The target is tubulin-specific chaperone A from flowering plants (Mesangiospermae): MATLRNLKIKMSTCKRIVKELRSYEKDVEKEAAKTADMKEKGADPYDLKQQENVLAESRMMVPDCHKRLEAALADLKATLIGEAESTIAEVEAVVKPTEE

The starting binder is an antibody Fv: VH: EVQLQQSGPELVQPGASVKISCKTSGYNFAIYSIHWVKQSHGKSLEWIGGIALSSRGTSYKQSFKDKATLTVDKSSSTAYMELNSLTSEDSAVYYCATFGGGYWGQGTLVTVSA VL: DILLTQSPAILSVSPGERVSFSCRASQSVDDNLHWFQQRINGSPRLLIEYASDLQSGIPSRFSGSGSGTDFTLTINSVESEDIADYYCQQEDSRPLTFGSGTKLEIK

A model of the two together, with the target as the first chain:
């Protein structure tokens, strides 16, 4: 229902960020290889500097994805715990009032 | 409800700059990135770049690195794209989007008058 | 840059027909391929992410399949509201790229 749908969305968000992390890792590998090739071939200094900036940007995205994944995981955990606690309280209210 | 609301249409002269806003609401700013996409009339979609909202880290398509600047204001939950040195080739609809969750802004028409 | 080739450019079908959209990548993108719908004067709308994962709120008549370089979006029974342009987009590596689109027309 709405609670299950909410949990599924948060689970999917975590999985998406993992895939984004893998994509940025591929980008870093690609951009590092391109930068190395440009240095070997004596590329124009302006072009090499621009490529070095691209590589640096890609490298920064890896720890960013890790931080985002931590936030998404914490959000998922908090939602799961909250739903469990709410259900337990509702059941306990029913169980306890039936005591003699 | 998650929403991306963009600033209104722009009619500008060649050589000018424009700054498009994309206000976000209804989702966790720390988790998502905002991407910007160009769509010229009758043409496909072209990725400009993206910005991570929490770290402000950016990634650009090479052809847009000297054209576009992506920023974010965390206090207002608003992402921005500035386009500089406008020419008629820059006339298009520009979208902001979160690819996670599949949310897109309504688009901002930029018209560069000849 | 990864080129996404969509074919055909235009699909013209009758209501209730099954239709398939093709997207071919110039190199493997694994399952990092997404499908979007764009109605006239509308923003793109995510239909399928990661080749086959149907988005919440999208009718079950939509499905996606494929991996690597060849991908298919299928509408099991086309409805008039499905008149739109359909785009594939890869997120395997930067720059992110879109296909040129396939226009769906209803006879």
């Amino acid at each position: 229902m709405a609670t299950l749908r909410n949990l599924k969305i948060k689970m999917s968000t975590c999985k998406r960020i993992v895939k984004e992390l893998r994509s940025y890792e591929k980008d870093v590998e690609k951009e590092a290889a391109k930068t190395a090739d440009m240095k070997e071939k004596g590329a124009d200094p302006y072009d090499l500097k621009q490529q070095e900036n691209v590589l640096a940007e890609s490298r920064m995205m890896v720890p960013d994805c890790h931080k985002r994944l931590e936030a998404a995981l914490a959000d998922l955990k908090a939602t799961l715990i909250g739903e469990a606690e709410s259900t337990i309280a509702e059941v306990e209210a029913v169980v306890k009032p039936t005591e003699e | 409800e998650v929403q991306l609301q963009q600033s209104g249409p722009e009619l500008v002269q060649p050589g000018a700059s424009v700054k498009i806003s994309c206000k976000t609401s209804g989702y966790n700013f720390a988790i998502y990135s905002i991407h910007w996409v160009k769509q010229s009339h009758g043409k496909s979609l072209e990725w400009i770049g993206g910005i991570a909202l929490s770290s402000r880290g950016t990634s650009y398509k090479q052809s847009f690195k000297d054209k576009a600047t992506l920023t974010v204001d965390k206090s207002s939950s608003t992402a921005y794209m500035e386009l500089n040195s406008l020419t008629s080739e820059d006339s298009a609809v520009y979208y902001c989007a979160t690819f996670g969750g599949g949310y897109w802004g309504q688009g901002t028409l930029v018209t560069v008058s000849a | 840059d990864i080129l996404l080739t969509q074919s055909p450019a235009i699909l013209s079908v009758s209501p209730g027909e099954r239709v398939s959209f093709s997207c071919r990548a110039s190199q493997s993108v694994d399952d990092n391929l997404h499908w979007f719908q764009q109605r006239i004067n509308g923003s793109p709308r995510l239909l399928i992410e990661y080749a086959s994962d149907l988005q919440s709120g999208i009718p079950s008549r939509f499905s996606g399949s494929g991996s690597g370089t060849d991908f298919t979006l299928t509408i099991n029974s086309v409805e008039s509201e499905d008149i739109a342009d359909y785009y594939c987009q890869q997120e395997d590596s930067r720059p992110l790229t879109f296909g040129s689109g396939t226009k769906l027309e209803i006879k």

The site is helical. It includes a charged patch (R16, K19, E20), a mostly polar stretch (S23, Y24, K26, D27), and two methionines (M60, M61) near D64 and R68. Antibody residues are labelled heavy or light, and unlabelled residues are the target's. Numbering is sequential along each chain. Every verdict on binding comes from assessing a predicted interface, so neither structures nor outcomes are measured. Each variant is built on and compared with the baseline, the best design so far.

The first variant, heavy F99->Y in CDR-H3, leaves predicted binding about the same. A backbone hydrogen bond to R16 gives way to packing against E20, apparently an even trade. The starting design remains the baseline.

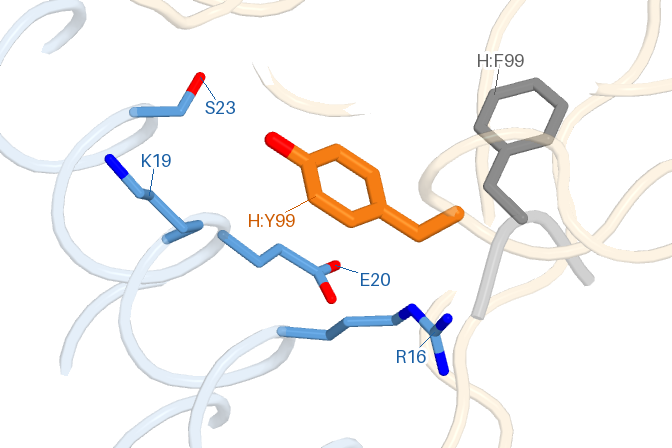
Heavy F99->Y, with the old side chain gray, the new one orange, and target R16, K19, E20 and S23 blue. Throughout, dashed lines are the polar contacts of just the one model drawn; only those that persist from model to model count as bonds in the text.

The calculation is indifferent to heavy T58->R in CDR-H2, which is dropped. Threonine grazes E57 and M61, while arginine grazes only M61 and forms no salt bridge with E57.

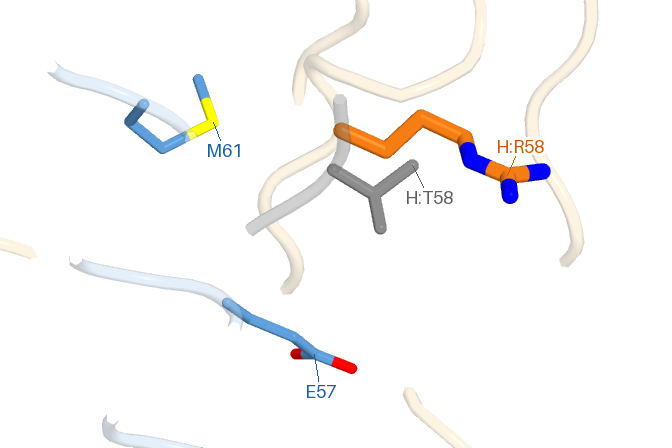
Heavy T58->R beside target E57 and M61.

In CDR-L2, light Y50->T is neither favored nor disfavored, so tyrosine stays. Its ring lies against R16 and K19, whereas threonine scarcely reaches K19. New packing of light E49 against R16 may compensate.

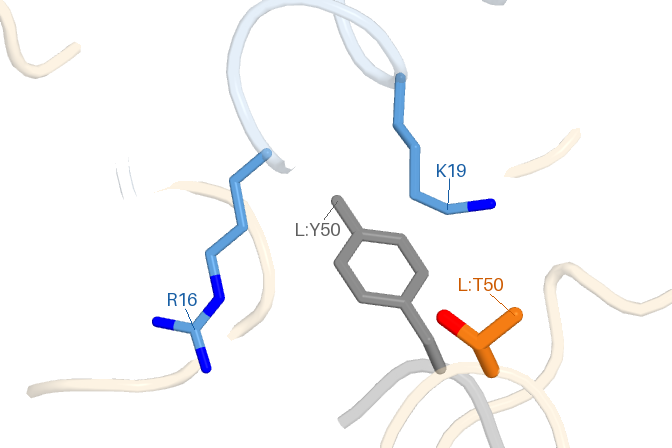
Light Y50->T with target R16 and K19.

Heavy F99->W/light S56->A makes little predicted difference and is set aside. Tryptophan covers R16 and E20 in place of the backbone bond to R16, while alanine in CDR-L2 loses a hydrogen bond to R5. Gain and loss may cancel.

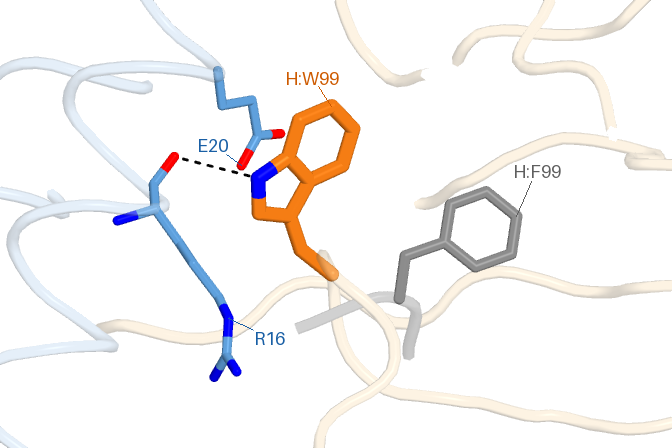
Heavy F99->W with target R16 and E20.

With light R94->F in CDR-L3, predicted binding holds level and the baseline stands. Phenylalanine gives up arginine's salt bridge to D27 and most of its hydrogen bonds, but rests against S23, Y24 and D27 and keeps the backbone bond to K30. Positive charge seems dispensable here.

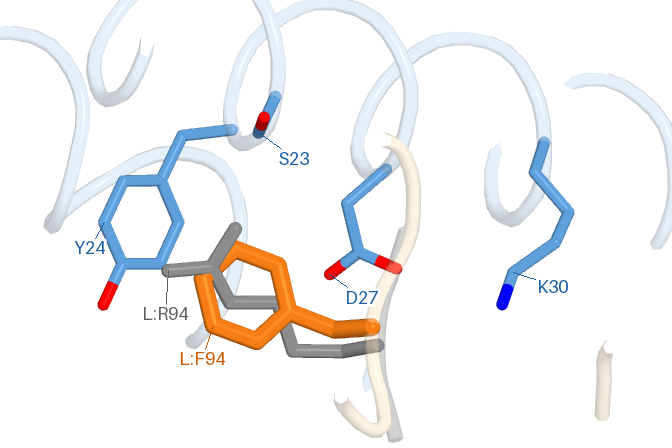
Light R94->F with target S23, Y24, D27 and K30.

Heavy G57->P in CDR-H2 is computed to be neutral and is not kept. Glycine hardly meets M61, and proline sits against both M61 and D64, but the added contact brings no clear benefit.

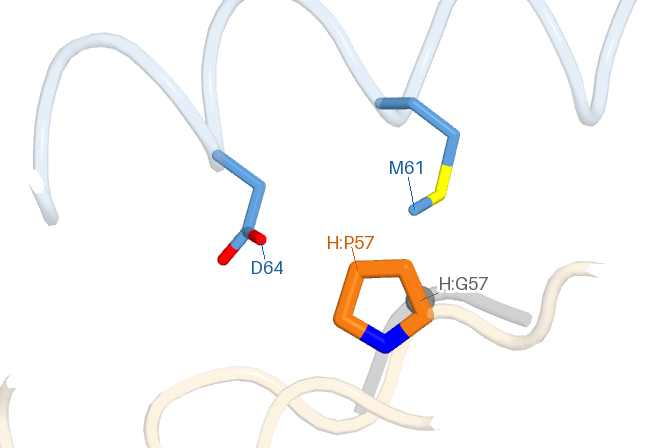
Heavy G57->P beside target M61 and D64.

Heavy S55->P/light E91->D is disfavored by the calculation and discarded. In the baseline, the CDR-H2 serine hydrogen-bonds to D64, and the CDR-L3 glutamate pairs with R16 while lying near the like-charged E20. Proline lacks the hydroxyl and aspartate has less reach, so either could be responsible. The variant cannot be placed reliably on the target, which leaves both explanations tentative.

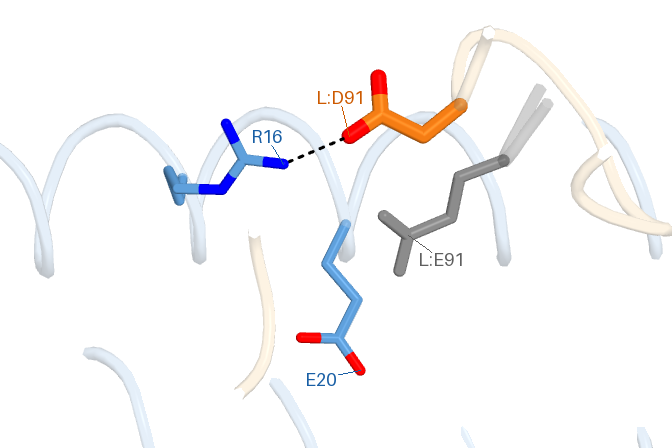
Light E91->D with target R16 and E20.

No appreciable change is predicted for heavy T58->N/heavy G100->E, and neither edit is retained. Asparagine stays at the fringe of E57 and M61. In CDR-H3, glutamate presses against R16, which glycine only skims, and forms a salt bridge with R68. Repulsion from nearby E20 may offset these gains.

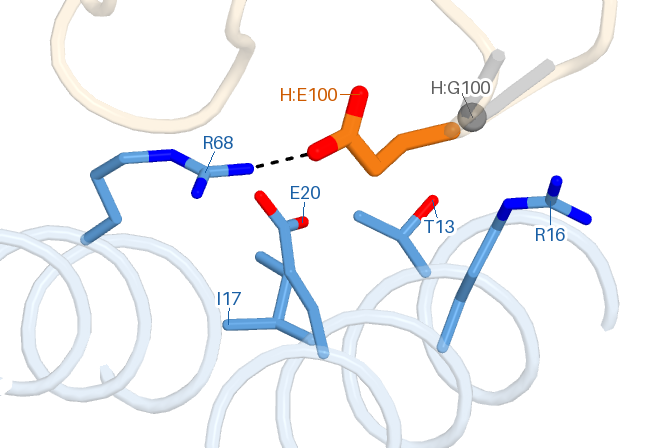
Heavy G100->E among target T13, R16, I17, E20 and R68.

Light H34->Y in CDR-L1 roughly ties with the baseline in the calculation and is dropped. A glancing contact moves from R16 to K19. Meanwhile, R16 gains a hydrogen bond from light Q55 and loses its packing with light Y50.

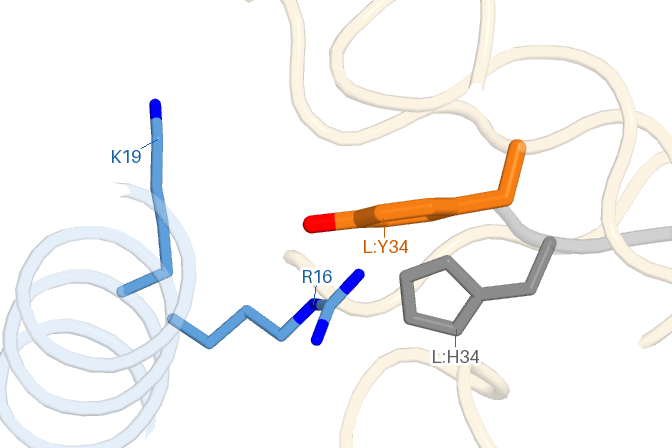
Light H34->Y near target R16 and K19.

Heavy G57->L is predicted to improve binding and becomes the baseline. Leucine settles against M60, M61 and D64, although light R94 loses its salt bridge to D27. Flexible, nonpolar methionines suit an aliphatic partner. Since proline also contacts M61 and D64 without benefit, leucine's reach to M60 plausibly makes the difference.

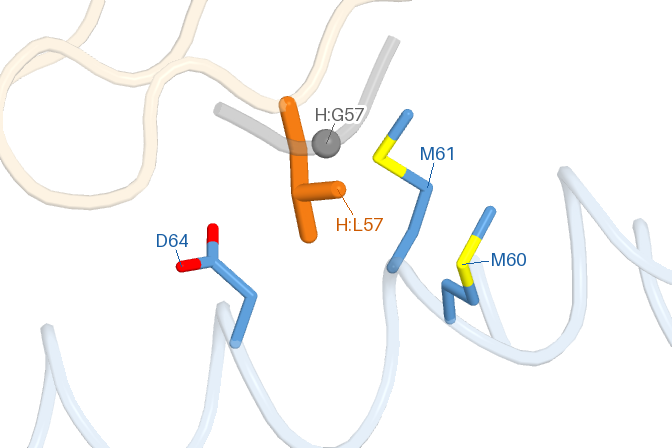
Heavy G57->L with target M60, M61 and D64.

Against this baseline, light Y50->N/light R94->I has no clear computed effect and is not adopted. Asparagine gives up the ring's packing on R16 and K19, while isoleucine preserves contact with Y24, D27 and K30. Hydrogen bonds to S23 disappear, perhaps balanced by new ones from heavy S33 to E20 and light N32 to K19.

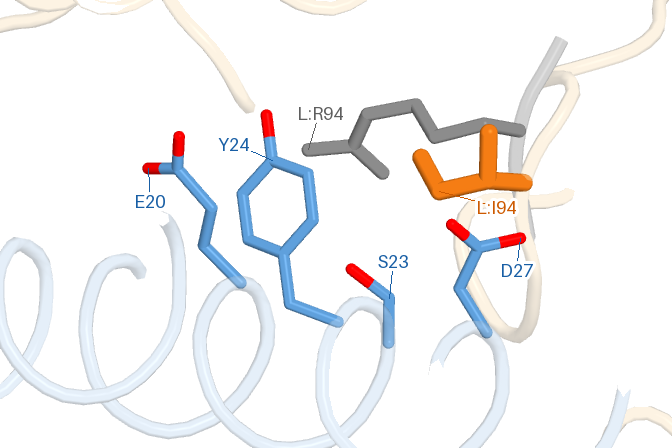
Light R94->I with target E20, S23, Y24 and D27.

The calculation strongly disfavors heavy S55->N/heavy T58->S, so the baseline stands. Asparagine still hydrogen-bonds to D64, and the new serine, like threonine, only brushes M61. Light E91 loses a backbone bond to S23, but the contacts do not explain so large a decline.

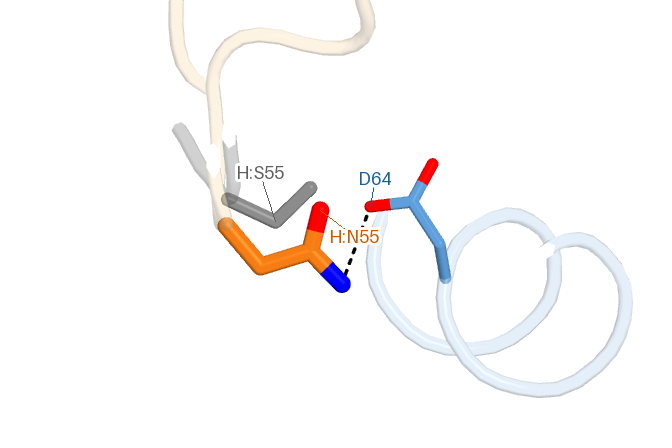
Heavy S55->N beside target D64.

Heavy F99->Y/light Y50->D is favored by the calculation, and both edits are carried forward. The heavy-chain ring shifts from R16 to E20 and gains a hydrogen bond to S23. Aspartate replaces aromatic packing with a salt bridge to K19, a natural match for lysine's charge. Elsewhere, heavy S33 bonds to E20, light N32 bonds to K19 and light R94 regains its salt bridge, while two backbone bonds to S23 are lost. Heavy F99->Y alone is neutral in the starting design and light Y50->D is untested alone, so the credit belongs to the pair.

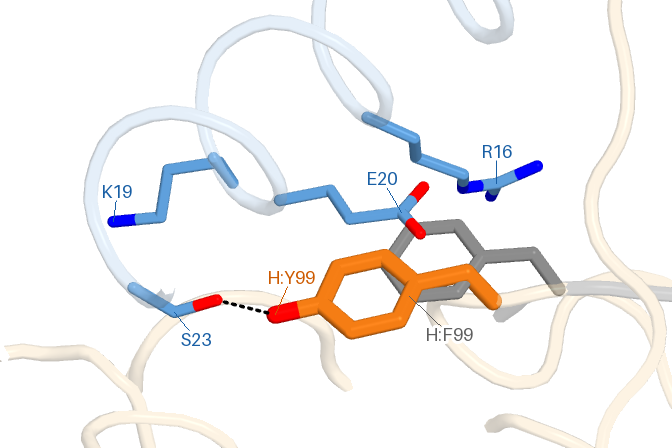
Heavy F99->Y with target R16, K19, E20 and S23.

Predicted binding hardly moves with heavy Y103->D in CDR-H3, and tyrosine is retained. Its contacts with I9 and R16 are marginal, and aspartate makes no lasting ones, suggesting a peripheral position. Heavy Y99 exchanges its bond to S23 for packing against R16.

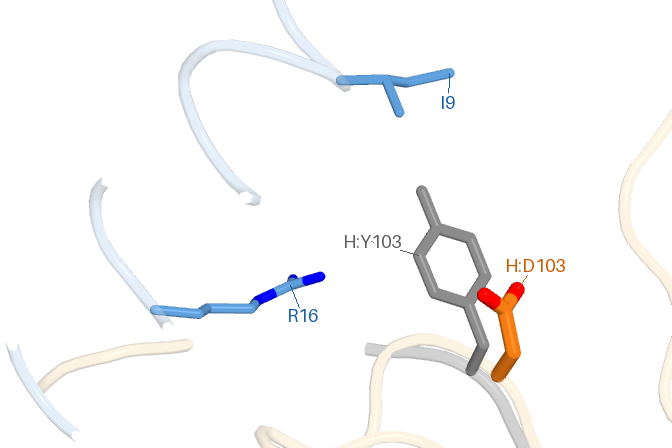
Heavy Y103->D near target I9 and R16.

In CDR-L3, light R94->L/light L96->Y is predicted to improve binding and gives the new baseline. Light L94 sheds arginine's salt bridge and most of its hydrogen bonds, but still lies against Y24 and D27 and keeps the backbone bond to K30. Light Y96 touches and hydrogen-bonds to S23, where leucine has no consistent contact. Heavy Y99 moves its hydrogen bond from S23 to the backbone of K19 and adds packing against R16. Other nonpolar replacements for light R94 bring no gain, which hints that the new tyrosine matters, but neither edit is isolated.

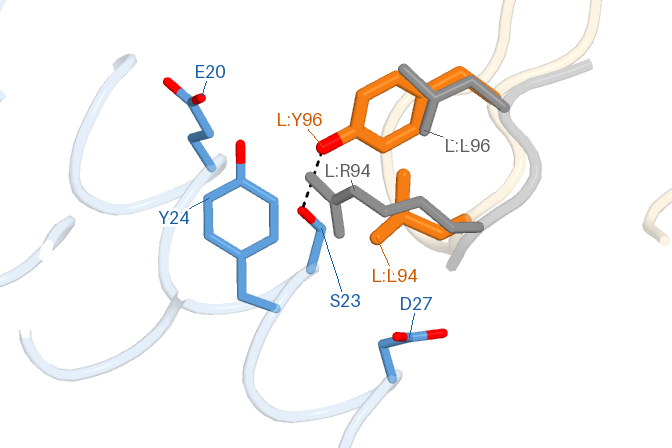
Light R94->L/light L96->Y with target E20, S23, Y24 and D27.

Heavy Y99->K/light Q55->L is predicted to impair binding severely and is rejected. Tyrosine's contacts with R16, K19 and E20 vanish, as does the CDR-L2 glutamine's hydrogen bond to R16. The antibody docks differently, with lysine pairing with E31. Both edits remove partners of the charged patch, which may be what anchors the original pose.

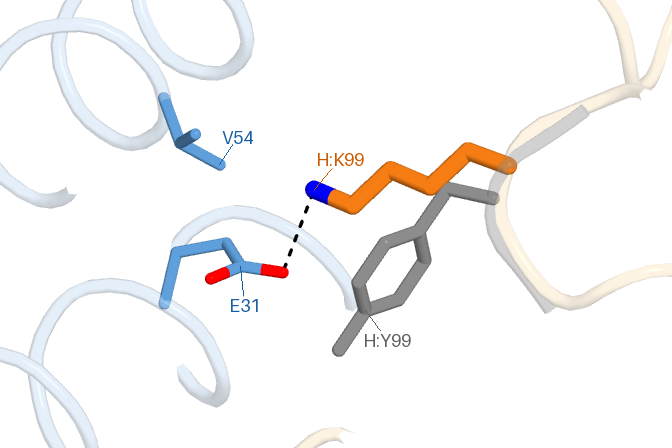
Heavy Y99->K with target E31 and V54, the old binder superimposed on the new pose.

The best design combines heavy G57->L/heavy F99->Y/light Y50->D/light R94->L/light L96->Y. It has a confidently modelled interface and is strongly favored over the start by the calculation.

Its sequence is: VH: EVQLQQSGPELVQPGASVKISCKTSGYNFAIYSIHWVKQSHGKSLEWIGGIALSSRLTSYKQSFKDKATLTVDKSSSTAYMELNSLTSEDSAVYYCATYGGGYWGQGTLVTVSA VL: DILLTQSPAILSVSPGERVSFSCRASQSVDDNLHWFQQRINGSPRLLIEDASDLQSGIPSRFSGSGSGTDFTLTINSVESEDIADYYCQQEDSLPYTFGSGTKLEIK

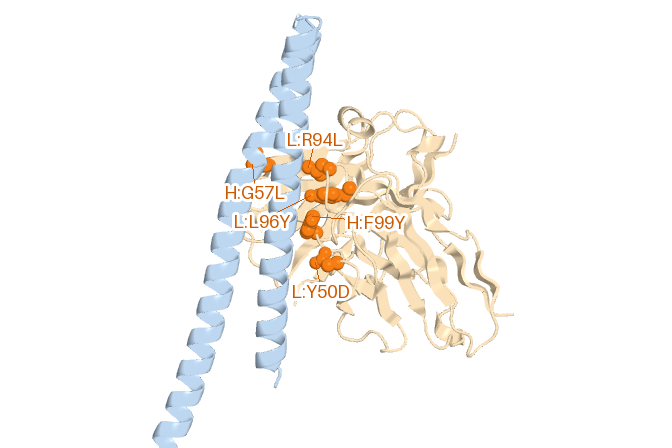
The final complex, with the target pale blue, the binder pale orange, and side chains that differ from the start as orange spheres.

For this target, the predictions favor an aliphatic side chain at heavy 57 long enough to reach both M60 and M61. At the charged patch they favor tyrosine at heavy 99, spread across R16, K19 and E20, together with aspartate at light 50 facing K19. In CDR-L3 they favor leucine at light 94 against Y24, paired with tyrosine at light 96 bonding to S23. Around these positions, acidic light D30, light D31, light E49 and light D92 meet R16, K19 and K26, while heavy S33 and heavy S55 hydrogen-bond to E20, R68 and D64.

The predictions argue against replacing heavy S55, since both variants that do so fare worse, although each carries a second edit. They also argue against removing the heavy 99 ring together with light Q55. Edits at the marginal positions heavy 58, heavy 103 and light 34 show no predicted gain.